Side-chain replacements in a minibinder designed against tenascin-R

The target was a fibronectin type-III domain of human tenascin-R, an extracellular matrix protein of the nervous system. Its site was a β-sheet face with exposed aliphatic side chains, flanked by an acidic loop and a loop rich in threonine and valine.

Target sequence: SHLHFSHVTSSSVNITWSDPSPPADRLILNYSPRDEEEEMMEVSLDATKRHAVLMGLQPATEYIVNLVAVHGTVTSEPIVGSITTGID

Starting minibinder, 93 residues: NNNPGGEYDRLMAPYPRFAERIRDLFRREFERRGVSPEDRMAITVILRHQLVVRLKFLRALEPEISEEERDRRLEEIYDNIERELEERIRRLQ

All structures and outcomes were computed, not measured, with each verdict on binding drawn from a predicted interface. In the starting model, the binder's third helix laid Met41 and Val45 across the sheet, while its Arg27, Glu38 and Arg40 formed salt bridges with the acidic loop. Each mutant was compared with the incumbent, the best design up to that point, and all replacements were in the binder.

N1V/P4I/H49I was disfavored by the calculation. Ile49 kept the histidine's contact with target Thr75 and added Ile28 and Val68, and Val1 gained a backbone hydrogen bond to target Tyr31. However, Ile4 only grazed target Met41, where proline had rested, and binder Glu38 lost its salt bridge to target Arg34. These losses may have outweighed the gains.

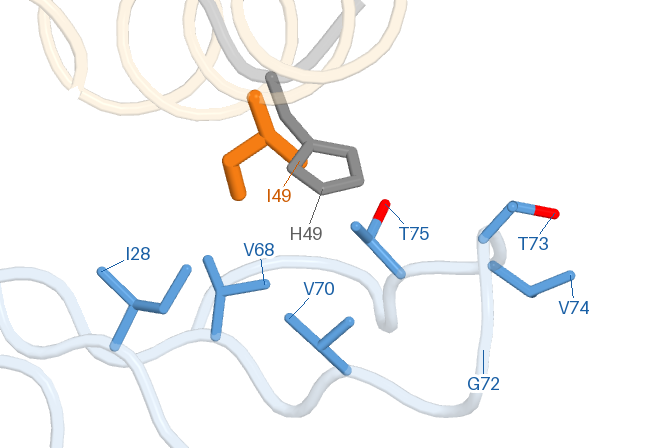
H49I, with the old side chain in gray, the new one in orange and target residues, including Ile28, Val68 and Thr75, in blue. These views use one predicted model apiece and draw its polar contacts as dashes; the text counts only contacts that most of the models share.

N2I/N3E/P37Y was predicted to be harmful. Where proline had simply leaned on target Arg34, Tyr37 hydrogen-bonded to target Ser32 and the acidic loop's backbone. Meanwhile binder Arg40 lost its salt bridge to target Asp35, and Ile2 gave up asparagine's hydrogen bond to target Tyr31. The bulky ring perhaps competed with Arg40 for the loop.

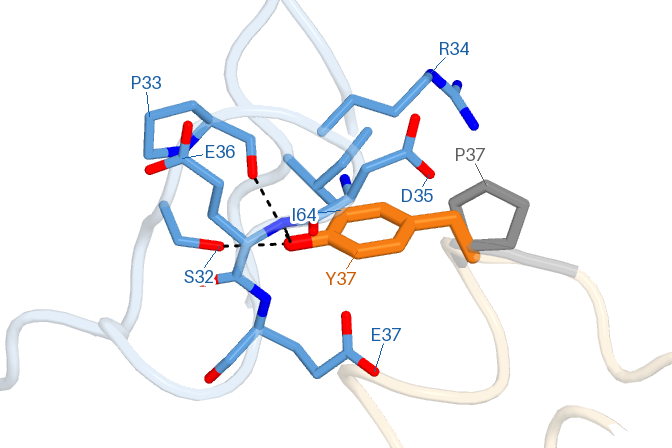
P37Y beside target Ser32, Arg34, Asp35 and Glu37.

The calculation was indifferent to G5Y/R23K. Tyr5 reached target Val43, which glycine had not, while the shorter Lys23 largely withdrew from target Glu38. Either these peripheral changes mattered little or they cancelled.

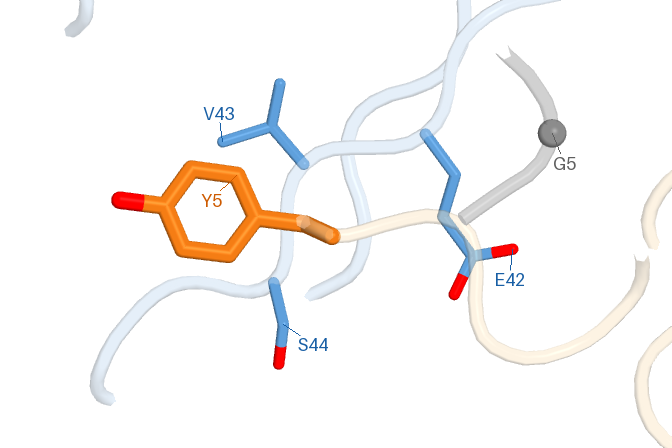
G5Y near target Glu42, Val43 and Ser44, with the old binder superimposed on the new pose.

G5L/I46F was predicted to be harmless but brought no gain. Leu5 found no lasting partner, and Phe46 traded isoleucine's contact with target Pro78 for a glancing one with Thr75. That contact with the proline therefore seemed dispensable here.

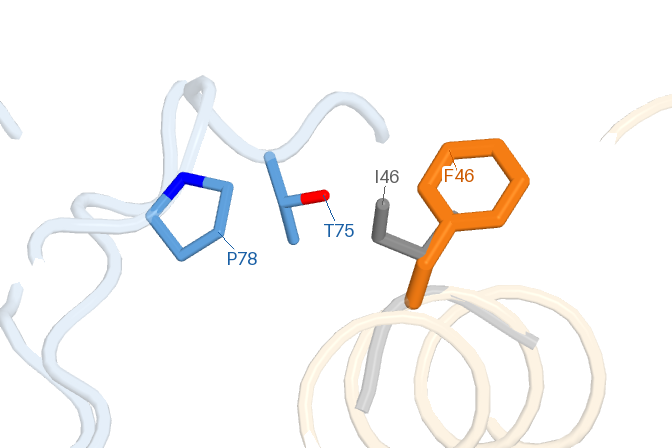
I46F with target Thr75 and Pro78.

T44L/V45I/H49Q was neither favored nor disfavored. The binder shifted, with Leu44 newly reaching target Glu37 and both Ile45 and Gln49 reaching target Ile28. A salt bridge formed between binder Arg48 and target Glu42 as that between binder Arg40 and target Asp35 broke, suggesting an even exchange.

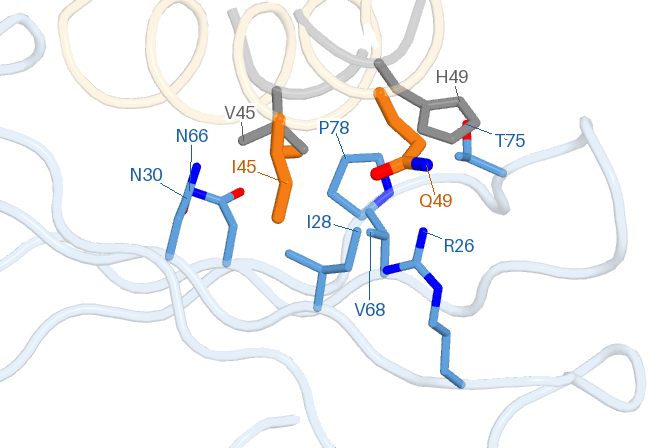
V45I and H49Q among target Ile28, Asn30, Val68, Thr75 and Pro78.

For P14N/K56E, the prediction was essentially unchanged. Neither position engaged the target before or after, and new hydrogen bonds from binder Asn3 to target Glu39 brought no evident benefit. The starting design was still the incumbent.

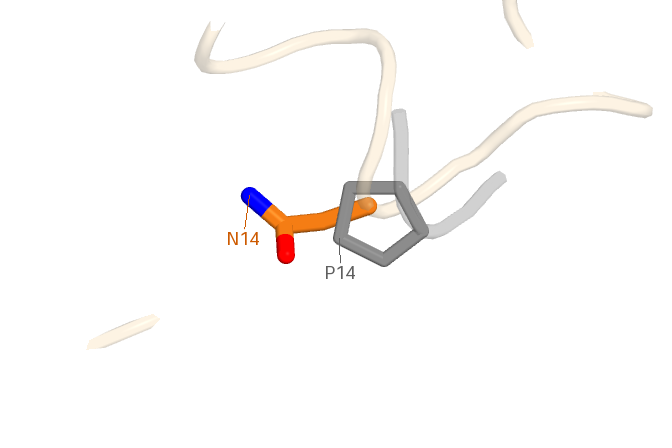
P14N, with no target residue near enough to draw.

N2L/H49F was favored by the calculation and became the incumbent. Histidine had rested only on target Thr75, whereas Phe49 covered Val70, Thr73, Val74 and Thr75. Valine and threonine both present methyl groups, a natural surface for a nonpolar ring. Since Leu2 lost the hydrogen bond to target Tyr31, the phenylalanine was the likelier source of the gain, although it was not tested alone.

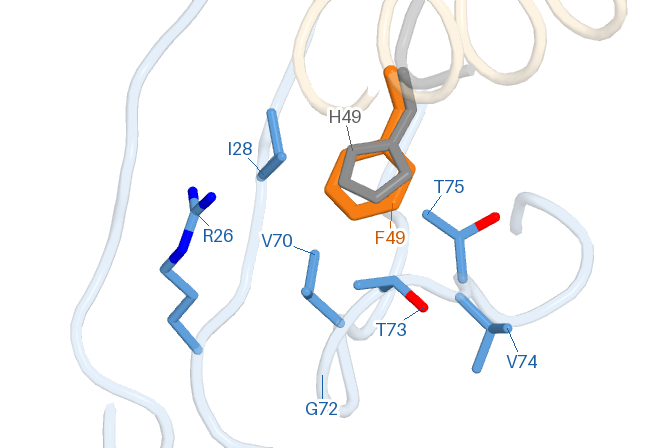
H49F with target Val70, Thr73, Val74 and Thr75.

R54K/I65M was predicted to be helpful, and both replacements were carried forward. Neither the old nor the new side chains touched the target consistently, so the contacts left this improvement unexplained.

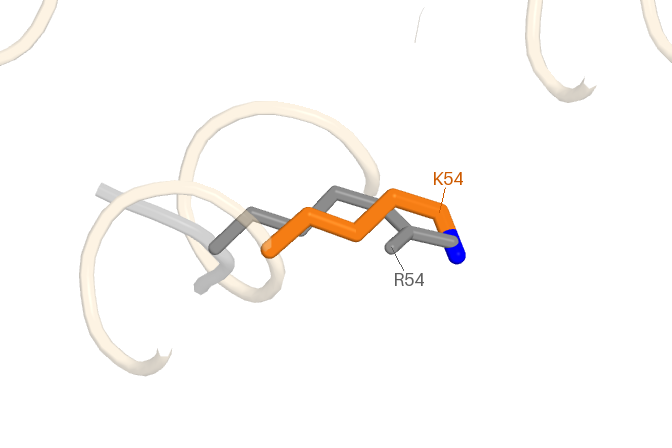
R54K, with no target residue within drawing range.

N3P/I46K/F49R was strongly disfavored. The binder could no longer be placed reliably, so no new contacts could be assigned. Ile46 had lain on target Pro78, and Phe49 on the target's valine and threonine patch and nearby Ile28. Placing positive charges against this uncharged surface was plausibly costly, though the new proline may also have contributed.

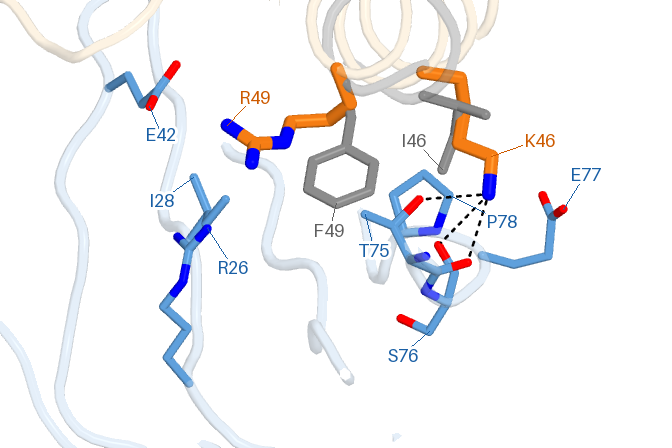
F49R and I46K, shown with target Arg26, Ile28, Thr75 and Pro78.

The calculation also weighed heavily against N3P/D9E/M41I. Ile41 retained target Ile64 and Asn66 but lost methionine's contacts with Asn30 and Tyr31, and binder Arg40 lost its salt bridge to target Asp35. A shorter, β-branched side chain probably could not reach as far across the sheet. Glu9 stayed off the interface, but Pro3, now against target Val43, was shared with the preceding mutant and could not be excluded as a cause.

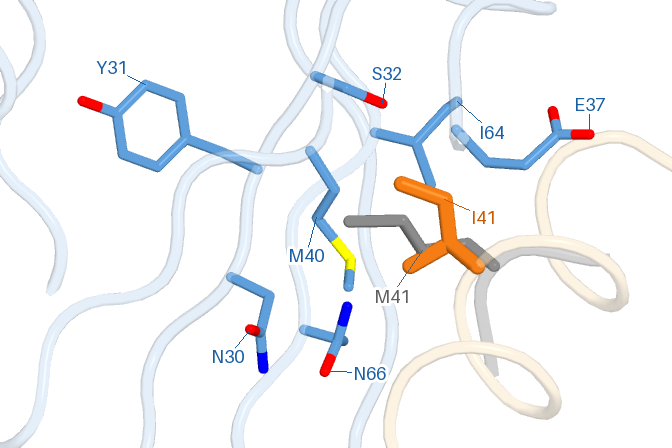
M41I amid target Asn30, Tyr31, Met40, Ile64 and Asn66.

P14E/E31R/K56E was slightly favored and became the incumbent. None of these positions held a steady contact before or after, although binder Glu7 gained a salt bridge to target Arg26 and a backbone hydrogen bond to target Glu42. K56E had already appeared in a neutral mutant, and the origin of this small gain remained unclear.

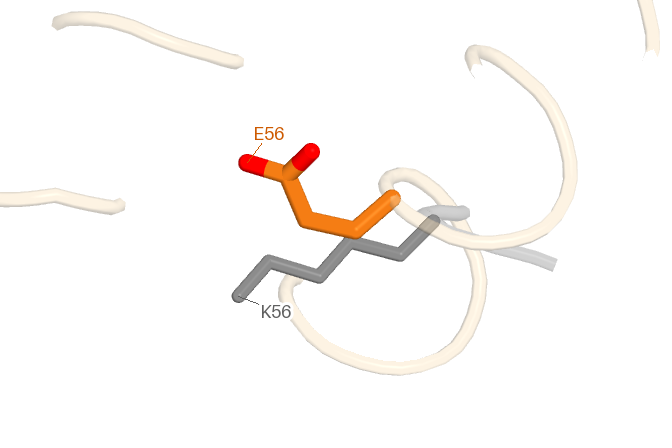
K56E, with no target residue close enough to appear.

R33H/F49H/R88H was predicted to be mildly harmful. His49 hydrogen-bonded to the backbone of target Thr73 but covered only Val74 and Thr75, while His88 lost arginine's salt bridge to target Glu77. Position 33 remained out of contact. Either the reduced nonpolar coverage or the missing charge pair could have explained the decline.

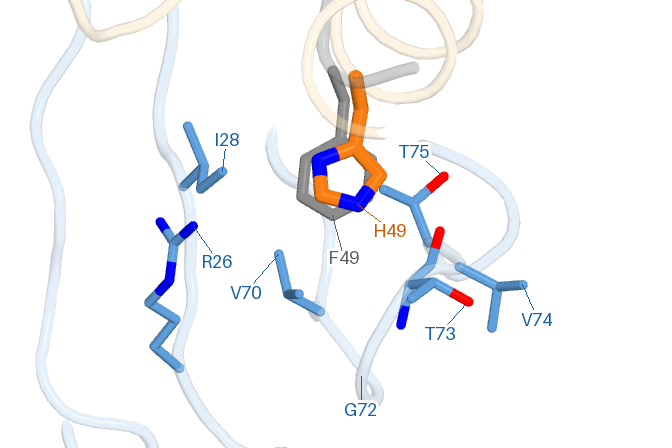
F49H alongside target Val70, Thr73, Val74 and Thr75.

V45I/R88E/I89L was neutral in the calculation and was not retained. Ile45 touched the same target residues as valine, and position 89 touched none. Glu88 lost the salt bridge to target Glu77, but binder Arg91 took over that partner, which may have compensated.

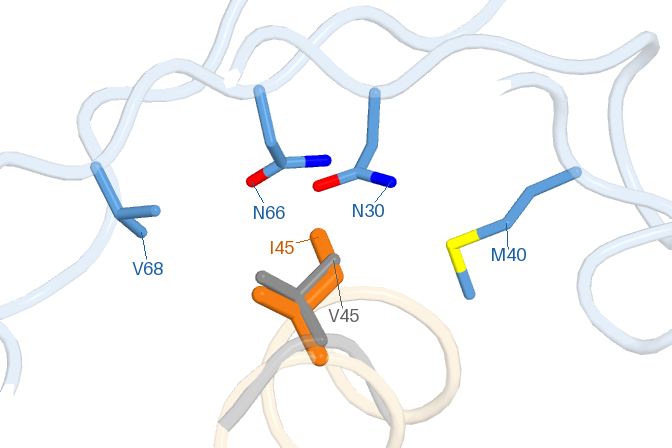
V45I over target Asn30, Met40, Asn66 and Val68.

R23K/V45T, predicted to be harmless, also left the incumbent in place. Lys23 kept arginine's contact with target Glu38. Thr45 let go of target Asn30 and Met40 but stayed on Val68 and hydrogen-bonded to Asn66. Threonine is close to valine in shape, and finding a partner for its hydroxyl presumably offset the lost packing.

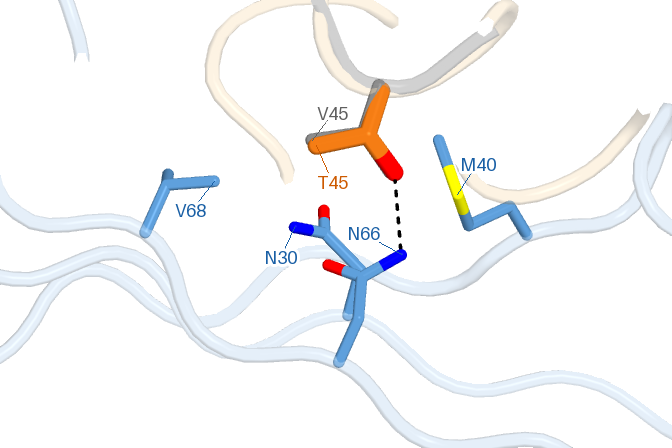
V45T with target Asn30, Met40, Asn66 and Val68.

The calculation slightly favored R17P/R70K/N80D, making this mutant the incumbent. These positions, in the second and fourth helices, had no stable target contact in either form. The only interface change, loss of the backbone hydrogen bond from binder Glu7 to target Glu42, did not account for the gain.

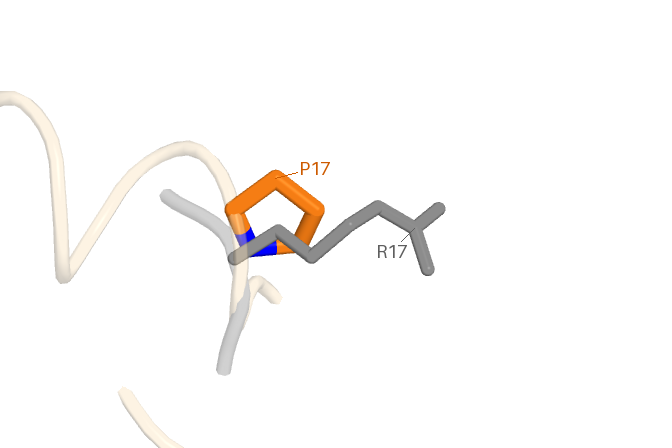
R17P, with no target residue near enough to show.

A42I/T44Y/F49H was predicted to be very harmful. Ile42 extended from target Pro78 to Val80, and Tyr44 pressed against target Glu37, Glu38 and Met40, a loop that threonine had scarcely reached. His49 kept only target Val70 and Thr75, and binder Met41 lost target Glu37. Because the earlier mutant containing F49H had suffered only slightly, added bulk at 42 or 44 may have disturbed the seating of the helix.

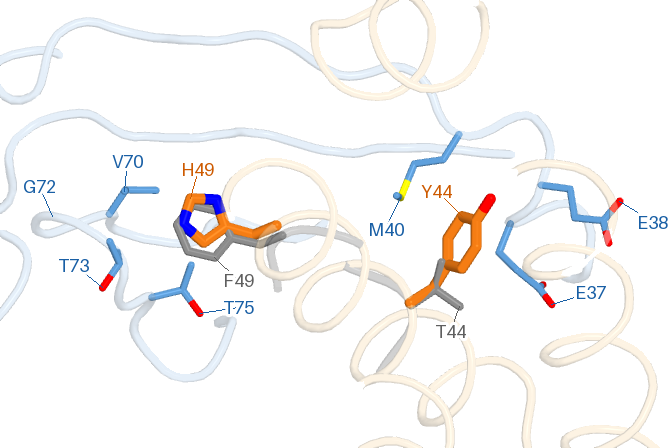
F49H and T44Y with target Glu37, Glu38, Met40, Val70 and Thr75.

P37E/R48S/F49Q was heavily disfavored, and its modelled placement was too uncertain to interpret. In the incumbent, Pro37 had touched target Arg34 and Asp35, Arg48 had hydrogen-bonded to the backbone of target Glu38, and Phe49 had covered the valine and threonine patch. Repulsion between the new glutamate and the acidic loop, serine's short reach and loss of the ring were all possible causes.

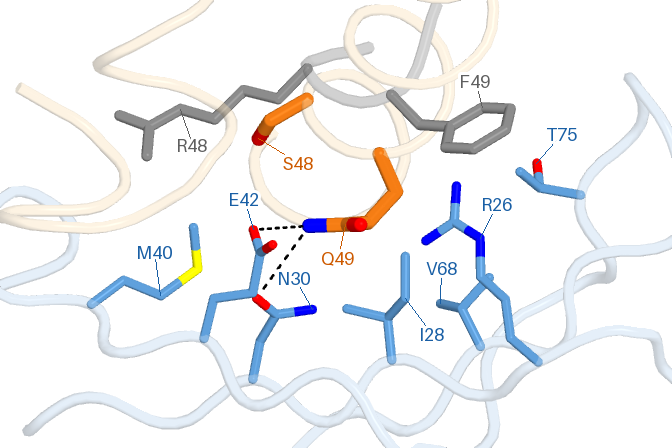
F49Q and R48S, shown with target Ile28, Met40, Glu42 and Thr75.

The best design carried N2L/P14E/R17P/E31R/H49F/R54K/K56E/I65M/R70K/N80D. It was strongly favored over the start, and its interface was predicted with confidence.

Final sequence: NLNPGGEYDRLMAEYPPFAERIRDLFRREFRRRGVSPEDRMAITVILRFQLVVKLEFLRALEPEMSEEEKDRRLEEIYDDIERELEERIRRLQ

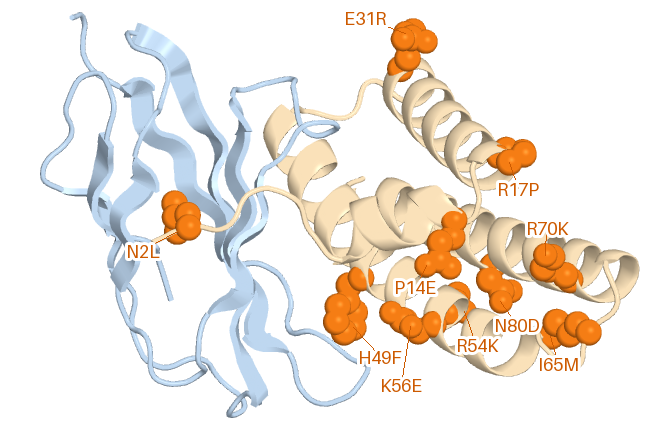
The final complex, with the target in pale blue, the binder in pale orange and side chains that differ from the start as orange spheres.

Overall, the predictions favored a binder whose third helix presented a nonpolar strip to the sheet. They preferred phenylalanine at 49, against target Val70 and Thr73 to Thr75, and a long, flexible methionine at 41, reaching target Asn30, Tyr31 and Ile64. Between these, position 45 accepted β-branched valine, isoleucine or threonine, while Ala42 and Ile46 lay on target Pro78. Binder Arg27, Arg40 and Arg48 engaged the acidic loop, binder Glu38 paired with target Arg34, and an arginine at 88 or 91 met target Glu77.

The calculation disfavored mutants with positive charge at 46 and 49, combined bulk at 42 and 44, shorter side chains at 41 or 48, tyrosine or glutamate at 37, or proline at 3. Because replacements always came in groups, each of these preferences remained an inference. Additional contacts were no guarantee of a better prediction, and the most interpretable gain came when nonpolar coverage grew while the salt bridges to the acidic loop stayed intact.